The target was a CENP-V/GFA domain-containing protein.

Target sequence: MKVPFSGGCACGSIRYACSSEPLAMLNCHCRDCQQSSGAPFASGVVVPRASVDVTGSPQEYAVRVSSGLLVTRSFCAHCGSPLFTAGEARPDFMSIRFSSLDDSSGFRPALDIWTSSAPSWVCLDEALPHFAQSPSTQKQA

Starting minibinder sequence: SEAERYLAQVKFTLMLARDANEIEDPGQRKENLRLLERWFNRLARAFKRDLKREPPAAARRLAAQYDDTERKFKAAIQ

This is the structural model for those sequences.
Amino acid sequence: MKVPFSGGCACGSIRYACSSEPLAMLNCHCRDCQQSSGAPFASGVVVPRASVDVTGSPQEYAVRVSSGLLVTRSFCAHCGSPLFTAGEARPDFMSIRFSSLDDSSGFRPALDIWTSSAPSWVCLDEALPHFAQSPSTQKQA
Amino acid sequence: SEAERYLAQVKFTLMLARDANEIEDPGQRKENLRLLERWFNRLARAFKRDLKREPPAAARRLAAQYDDTERKFKAAIQ
């Protein structure tokens, strides 16, 4: 992907610019990603939180995931567009939803996570690593 | 550059491998480290392919950073 890259919600109320190359490009099959995307998985890029400059005020919703930690999703309250996800497990990082990118032509997912929640009818690329849950630790504070 | 992008992703996998070493369940820890190694190896192949397209001075600098990261990654997954 070209850096810096940008995106936002459908109505334009929320915009962002990111100064970092994506650290990972992935598909997440967890239940929250299914519900918040309306699709069998959500695609996105992982970047340092400090690399993202946001204009506008996204609304947030936090869910407690199976690890017991919070995951917060950010979205536009005016048009419903999902934008970001951030987890307590890695507070220095965030995910930007693929659907919010102005130019998605450089998006090439390299792994699938939370595949234990993937519906049986979803095809996974067998060449990619499939983490049943998260690749991260389950550290407690 | 493409090589710089893959190097950043390689460094990210090192961070994840260090974190995965602290997983309490030995079976889960071993499986996650195995998957991280598979991901690392795919990134390493892409990095080495694209490194050949760099000017010589940049190629030496990026290779040195990669070699340091690979050494640390191999230590983290043992």

All structures were computed, and the effects on binding are predictions that have not been tested experimentally.

The first variant put serine in place of Ala8, arginine in place of Gln9, methionine in place of Ala20 and aspartate in place of Leu35. Gln9 had hydrogen-bonded to the target's Pro22 backbone and rested against its Leu23, while Leu35 lay on target Phe131. Ala8 and Ala20 had only grazed target Leu23 and Pro135, respectively. The combination was predicted to weaken binding severely, so the starting design remained the parent sequence. No reliable complex emerged. Burying a charged aspartate against an aromatic ring may have been costly, but the mutations were not tested separately.

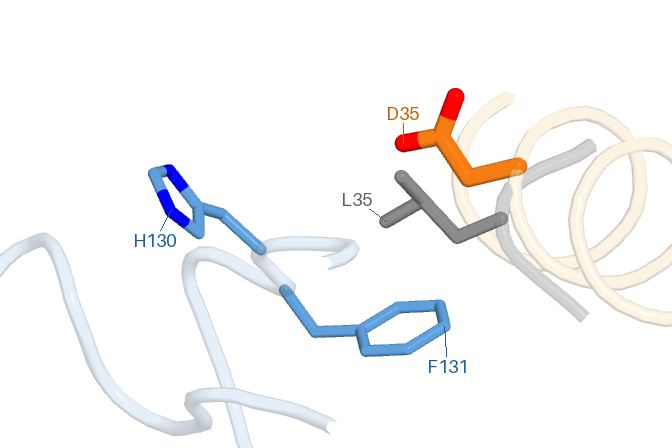
Aspartate (orange) in place of binder Leu35 (gray), with target His130 and Phe131 in blue. Throughout, dashed lines are the polar contacts of just the one model drawn; only those that persist from model to model count as bonds in the text.

The next variant combined tyrosine in place of Phe12 with lysine in place of Glu22. In the binder's first helix, Phe12 had sat among target Leu23, Ala24, Val46 and Phe93, and Glu22 had brushed target Thr137. Affinity was expected to stay about the same, and neither mutation was kept. Tyrosine reached the same hydrophobic residues, suggesting that this patch of target strands had room for a hydroxyl on the ring.

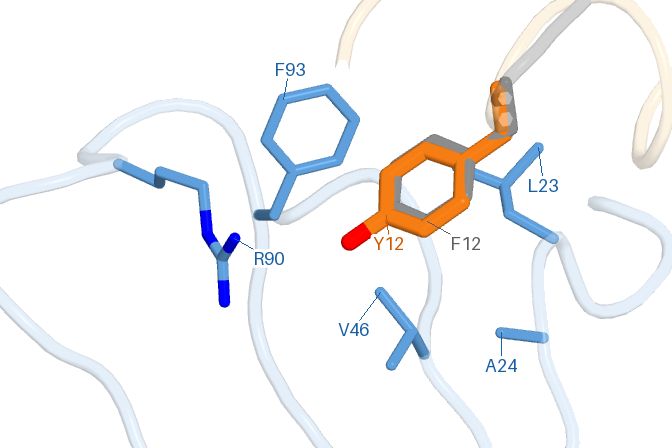
Tyrosine in place of binder Phe12, with target Leu23, Ala24, Val46 and Phe93.

Serine was tried in place of Asn32, a residue in the binder's second helix that had hydrogen-bonded to the backbone of target Ser134. This mutation was expected to reduce affinity and was dropped. Serine made only glancing contact with target Phe131, Ser134 and Pro135, probably because it was too short to reproduce the amide's hydrogen bond.

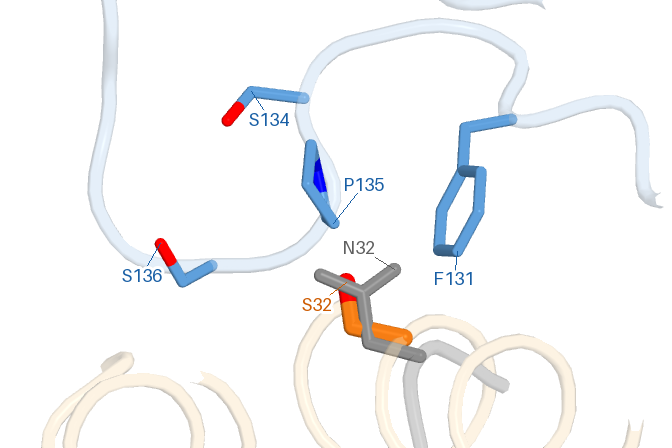
Serine in place of binder Asn32, with target Phe131, Ser134 and Pro135.

Glutamate in place of Asp19 lengthened a first-helix side chain that had formed a salt bridge with target Arg90. Predicted binding was essentially unchanged, and the parent sequence kept aspartate. Glutamate preserved the bridge and added a hydrogen bond and packing with target Ser136, a gain perhaps offset by the cost of ordering a more flexible side chain.

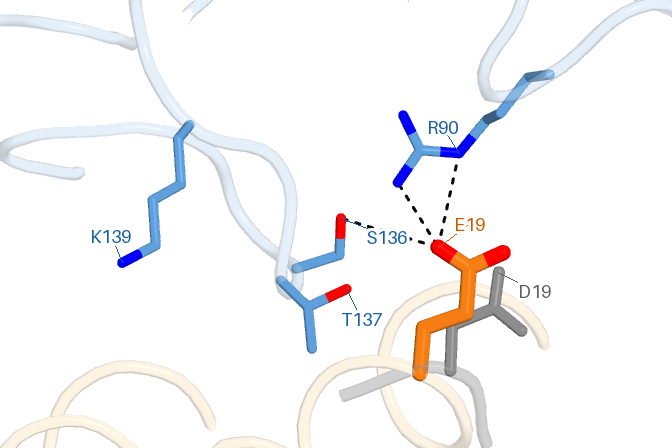
Glutamate in place of binder Asp19, with target Arg90, Ser136 and Thr137.

Another variant carried tyrosine in place of Gln9 and isoleucine in place of Leu35. The glutamine had engaged target Pro22 and Leu23, and the leucine target Phe131. The pair was expected to hurt and was set aside. Isoleucine still met Phe131, whereas tyrosine lay against target Ala24 and Ala110 and hydrogen-bonded to the target's Met25 backbone. Despite gains elsewhere, binder Phe12 lost target Leu23 and Phe93, and binder Arg5 lost target Glu21. The bulky tyrosine may have displaced the first helix, although its effect was not isolated.

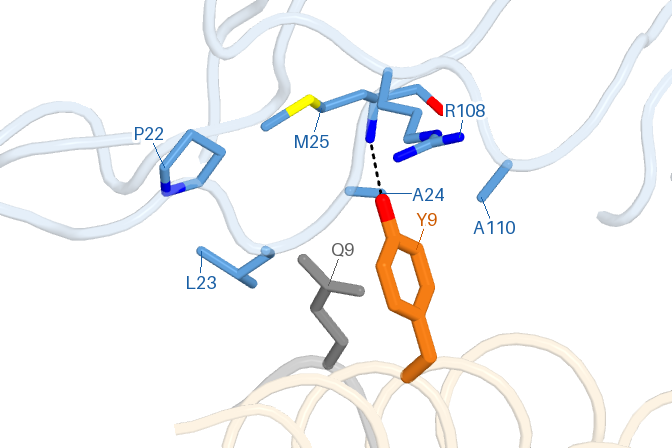
Tyrosine in place of binder Gln9, with target Pro22, Leu23, Ala24, Met25 and Ala110.

Lysine in place of Glu22, which had skimmed target Thr137, was then examined alone. It was expected neither to help nor to hurt and was not retained. Lysine found no lasting partner on the target, consistent with a peripheral position where charge mattered little.

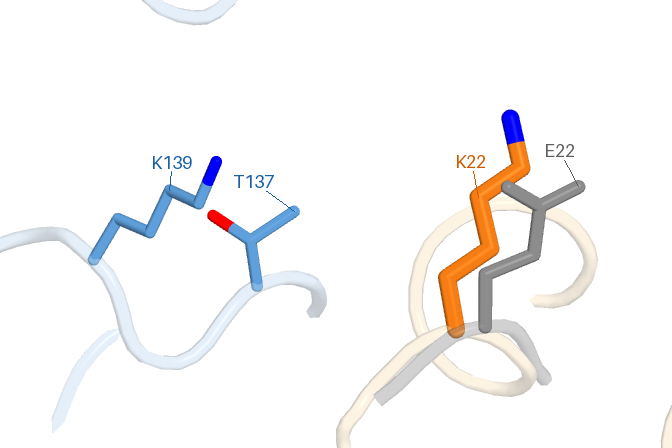
Lysine in place of binder Glu22, with target Thr137 and Lys139.

Valine in place of Leu35 shortened a side chain that had rested on target Phe131. Expected affinity held steady, and leucine stayed. Valine contacted target Pro129, His130 and Phe131, so a smaller hydrophobic residue apparently covered this loop adequately.

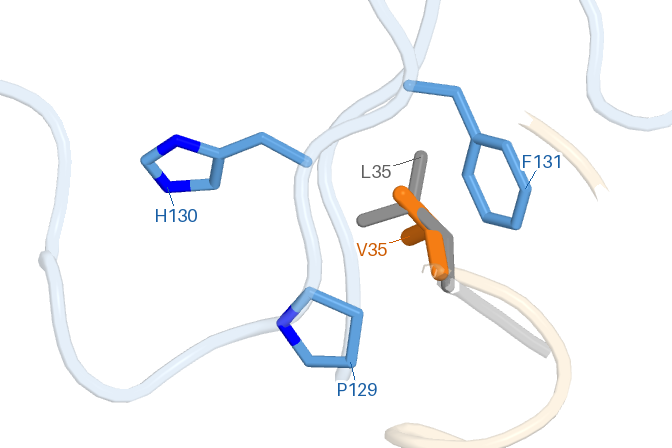
Valine in place of binder Leu35, with target Pro129, His130 and Phe131.

One position along, glutamate was put in place of Leu36, which had also leaned on target Phe131. The mutation was predicted to diminish binding sharply and was discarded. The complex could not be modeled with confidence. A likely explanation was that glutamate both removed hydrophobic packing and brought a charge to a surface where it would have to shed water without compensation.

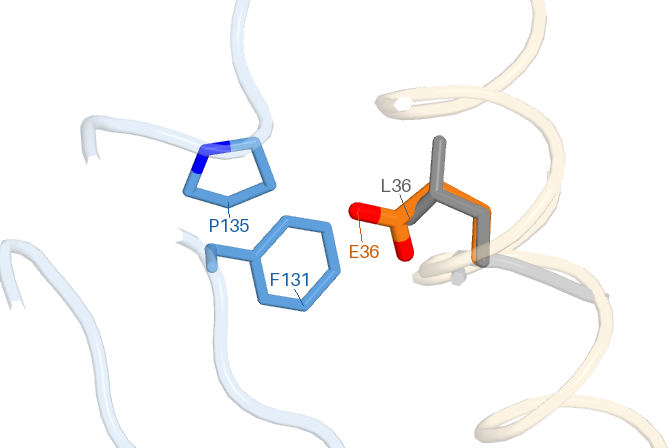
Glutamate in place of binder Leu36, superimposed on the earlier design's pose, with target Phe131 and Pro135.

Leucine was next put in place of Trp39, whose ring had extended from the second helix to target Ala24 and Leu111. This variant was predicted to strengthen binding greatly and became the parent sequence. Leucine nestled against target Ala110, Leu111 and Pro129, while binder Arg38 and Arg42 gained packing with target Pro129 and Leu128, respectively. Binder Arg5 moved from target Glu21 to the target's Gly106 backbone. The smaller side chain may have let the helix sit more snugly, outweighing the hydrogen bonds lost from binder Gln9 to target Pro22 and from binder Arg38 to target Ala127.

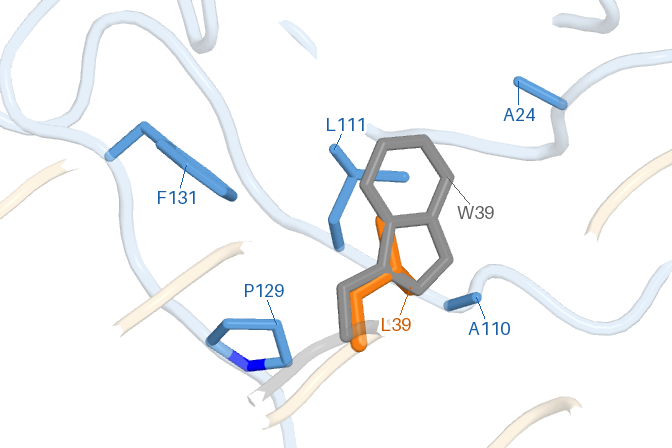
Leucine in place of binder Trp39, with target Ala24, Ala110, Leu111 and Pro129.

On this background, a variant introduced arginine in place of Glu4, tyrosine in place of Phe12, histidine in place of Leu35 and asparagine in place of Arg42. Glu4 had lain near the like-charged target Glu21, Phe12 in its hydrophobic patch, and Leu35 on target Pro129 and Phe131. Arg42 had hydrogen-bonded to the target's Ala127 backbone and touched its Leu128. Little change in binding was predicted, and the set was not adopted. Arg4 only grazed Glu21, tyrosine held the patch, and asparagine kept the Ala127 bond. Histidine stayed on Phe131 and bonded to the target's His130 backbone. The preserved contacts suggested tolerance, although opposing effects could have canceled.

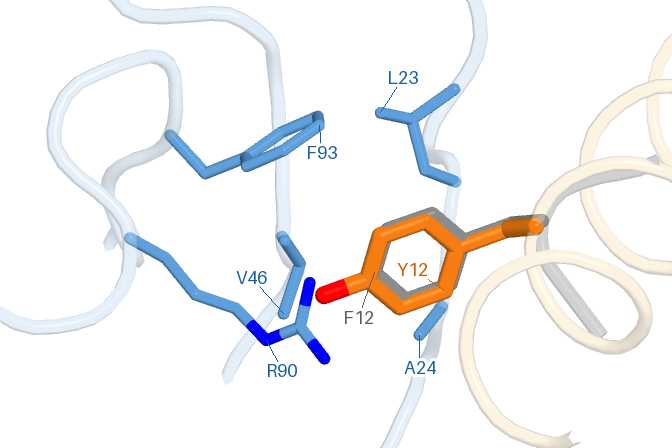
Tyrosine in place of binder Phe12, with target Leu23, Ala24, Val46 and Phe93.

Valine in place of Met15 was paired with tryptophan in place of Arg42. The methionine had contacted target Phe93, and the arginine target Ala127 and Leu128. Together the mutations were expected to reduce affinity, so the parent sequence stood. Valine made no consistent target contact, and tryptophan lay against target Ala110 and Leu128 without the Ala127 hydrogen bond. Either the lost reach to Phe93 or the added bulk at binder position 42 could have been responsible.

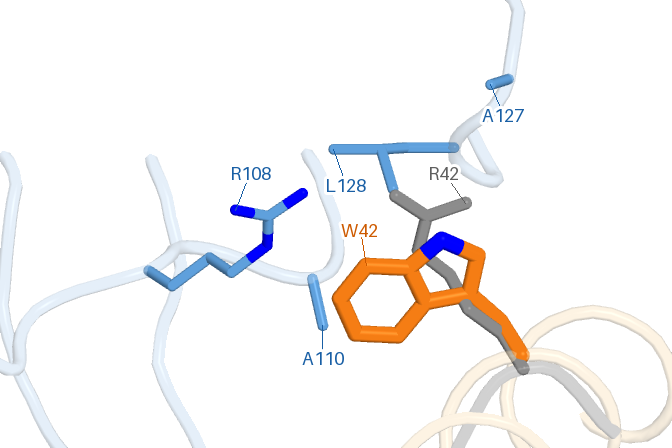
Tryptophan in place of binder Arg42, with target Ala110, Ala127 and Leu128.

Glutamate in place of Asp19, the salt-bridge partner of target Arg90, recurred in the binder carrying Leu39. No appreciable effect on affinity was expected, and aspartate remained. Glutamate again held Arg90 and bonded to target Ser136, while binder Arg5 switched its hydrogen bond from target Gly106 to Met1. Either acid appeared sufficient for the charge pairing.

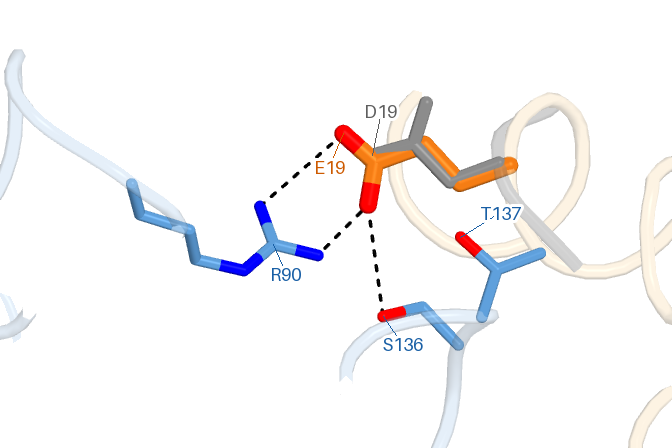
Glutamate in place of binder Asp19, with target Arg90, Ser136 and Thr137.

Glycine in place of Arg42 removed the side chain that had engaged target Ala127 and Leu128. Binding was predicted to remain similar, and the mutation was not carried forward. Glycine had no persistent target contact, but binder Arg38 picked up a hydrogen bond to the Ala127 backbone, possibly compensating. Loss of the Arg42 bond alone therefore seemed unlikely to explain the earlier result with valine and tryptophan.

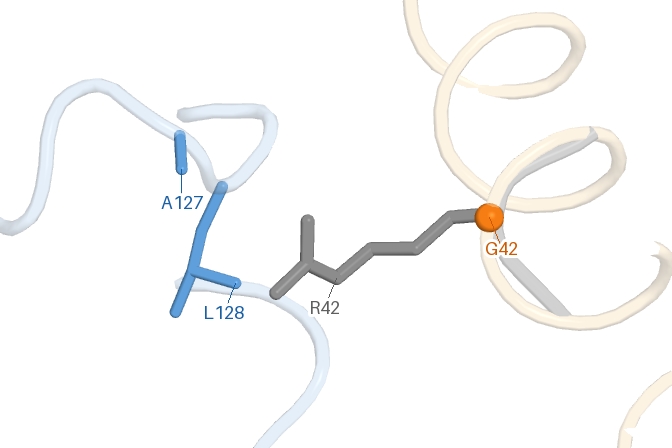
Glycine in place of binder Arg42, with target Ala127 and Leu128.

Near the binder's amino terminus, proline in place of Glu4 accompanied alanine in place of Arg5. Glu4 had been close to target Glu21, and Arg5 had touched the target's Met25 and hydrogen-bonded to its Gly106 backbone. The pair was predicted to boost binding, and both mutations entered the parent sequence. Proline lightly touched Glu21, and alanine skimmed target Met1, Glu21 and Pro22, so new contacts did not explain the gain. Relief of charge repulsion may have contributed, although the earlier variant containing Arg4 had also removed the acid without net benefit.

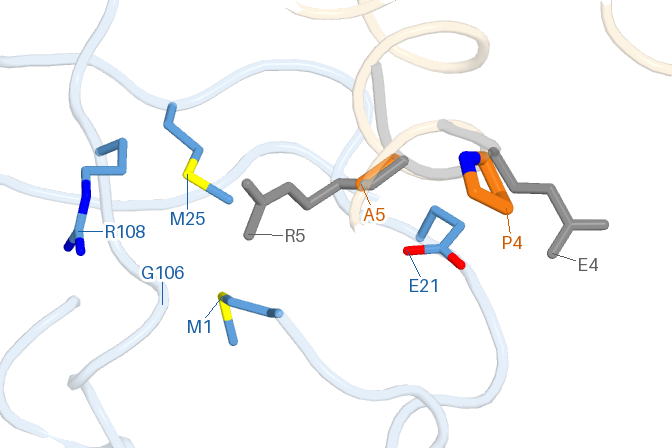
Proline and alanine in place of binder Glu4 and Arg5, with target Met1, Glu21, Met25 and Gly106.

Tyrosine in place of Asn32 was then combined with valine in place of Leu35. In this parent sequence, Asn32 had hydrogen-bonded to the backbone of target Ser134 and Pro135, and Leu35 had covered target Pro129 and Phe131. The variant was predicted to weaken binding and was rejected. Tyrosine packed against Phe131 and Pro135 without those bonds, valine met target Pro129, His130 and Phe131, and binder Leu16 lost contact with Pro135. Because valine alone had been neutral earlier, replacing the asparagine was the likelier cause.

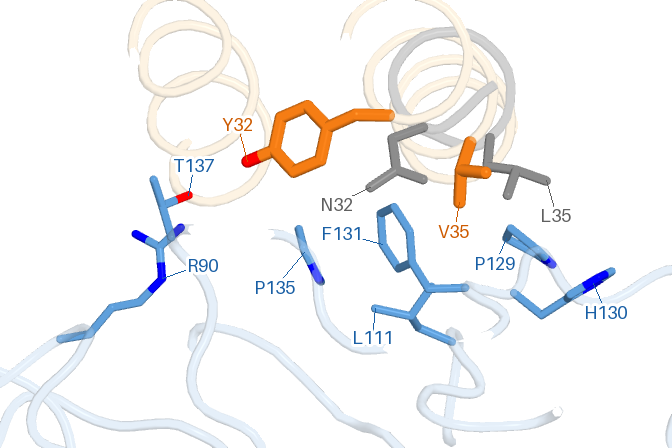
Tyrosine and valine in place of binder Asn32 and Leu35, with target Pro129, His130, Phe131 and Pro135.

A further variant placed methionine in place of Ala5, glutamate in place of Asp19, lysine in place of Arg38 and asparagine in place of Arg42. Ala5 had made only marginal contacts, Asp19 had paired with target Arg90, Arg38 had rested on target Pro129, and Arg42 had engaged target Ala127 and Leu128. This set was expected to enhance affinity and was carried forward whole. Methionine packed against target Pro22 and Met25, and glutamate added target Ser136 to its salt bridge. Lysine bonded to the target's Glu126 backbone while lying along its Leu128 and Pro129, and asparagine retained the Ala127 bond. Since Glu19 and Asn42 had appeared in neutral variants, Met5 and Lys38 were plausible contributors, but neither was isolated.

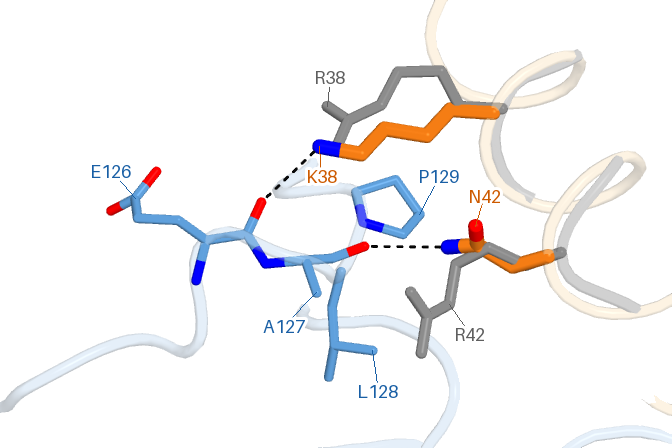
Lysine and asparagine in place of binder Arg38 and Arg42, with target Glu126, Ala127, Leu128 and Pro129.

Phenylalanine in place of Leu36 was tested with arginine in place of Leu43. Leu36 had pressed on target Phe131, whereas Leu43 had scarcely reached target Ala110. These mutations were expected to hurt, and both leucines were retained. Phenylalanine contacted target Phe131 and Pro135, and arginine packed against Ala110. Other contacts appeared, but binder Gln9, Leu16 and Glu19 lost packing with target Ala24, Pro135 and Ser136, respectively. One or both larger side chains may have shifted the binder into a poorer fit.

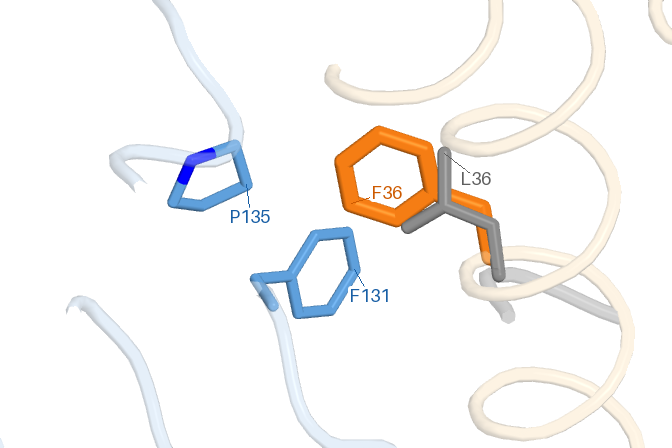
Phenylalanine in place of binder Leu36, with target Phe131 and Pro135.

Methionine in place of Phe12 removed the ring that had contacted target Leu23, Ala24, Val46 and Phe93. Predicted affinity was comparable, and phenylalanine stayed. Methionine maintained only the Leu23 and Phe93 contacts, suggesting that a sizable hydrophobic side chain sufficed without being aromatic.

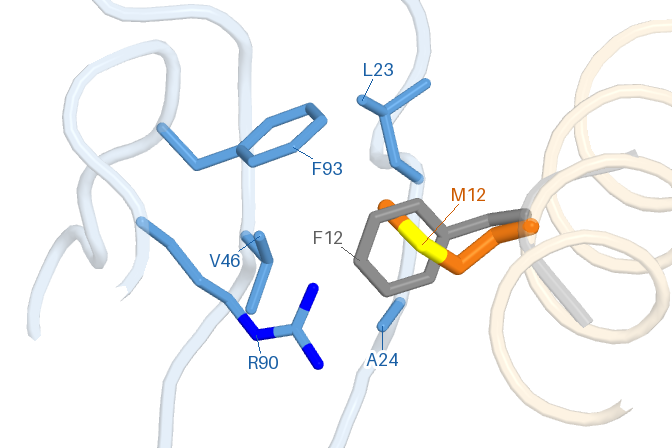
Methionine in place of binder Phe12, with target Leu23, Ala24, Val46 and Phe93.

Histidine in place of Glu22 came with isoleucine in place of Lys38. Glu22 had brushed target Thr137, and Lys38 had engaged target Glu126, Leu128 and Pro129. The variant was predicted to leave binding much as it was and did not replace the parent sequence. Histidine remained peripheral, and isoleucine kept only the Pro129 contact, implying that the lysine's hydrogen bond was dispensable.

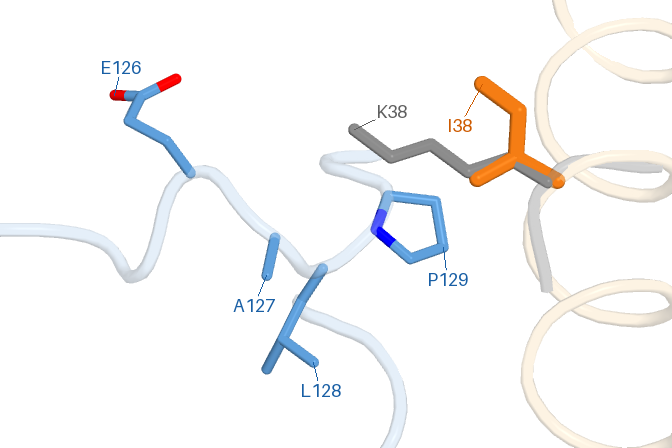
Isoleucine in place of binder Lys38, with target Glu126, Ala127, Leu128 and Pro129.

The best design overall differed from the starting binder by Pro4, Met5, Glu19, Lys38, Leu39 and Asn42, which together were predicted to strengthen binding greatly.

Final minibinder sequence: SEAPMYLAQVKFTLMLAREANEIEDPGQRKENLRLLEKLFNNLARAFKRDLKREPPAAARRLAAQYDDTERKFKAAIQ

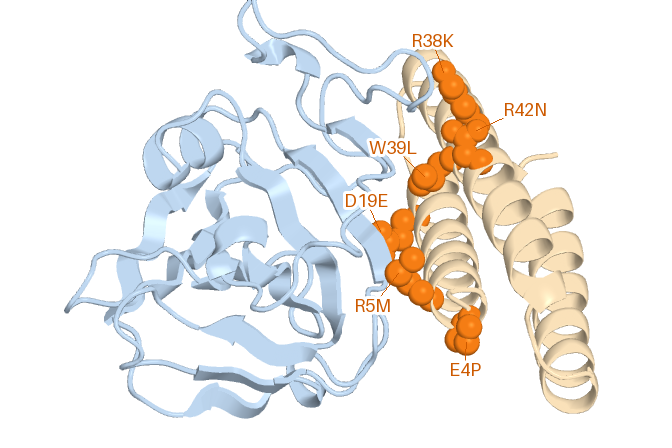
The final complex, with the target in pale blue, the binder in pale orange and side chains that differ from the start as orange spheres.

Overall, the predictions favored hydrophobic side chains of suitable size on both contacting helices. On the second helix, the clearest preference was for leucine over tryptophan at position 39, facing target Ala110, Leu111 and Pro129. Leucine was also favored at binder position 36, against target Phe131, while position 35 accepted leucine or valine and, in combination, histidine. On the first helix, position 12 accepted phenylalanine, tyrosine or methionine against target Leu23 and Phe93. Methionines at binder positions 5 and 15 extended the packing, although their support came only from combined mutations.

Among polar contacts, the predictions favored binder Asn32 against the backbone of target Ser134, and either acid served at binder position 19 opposite target Arg90. Binder positions 22, 38 and 42 were more permissive. The models argued most directly against glutamate at binder position 36, tryptophan at 39 and serine at 32. With less certainty, because other mutations accompanied them, they also disfavored aspartate at 35, valine at 15, arginine or tyrosine at 9, arginine at 43, and large rings at 32, 36 and 42.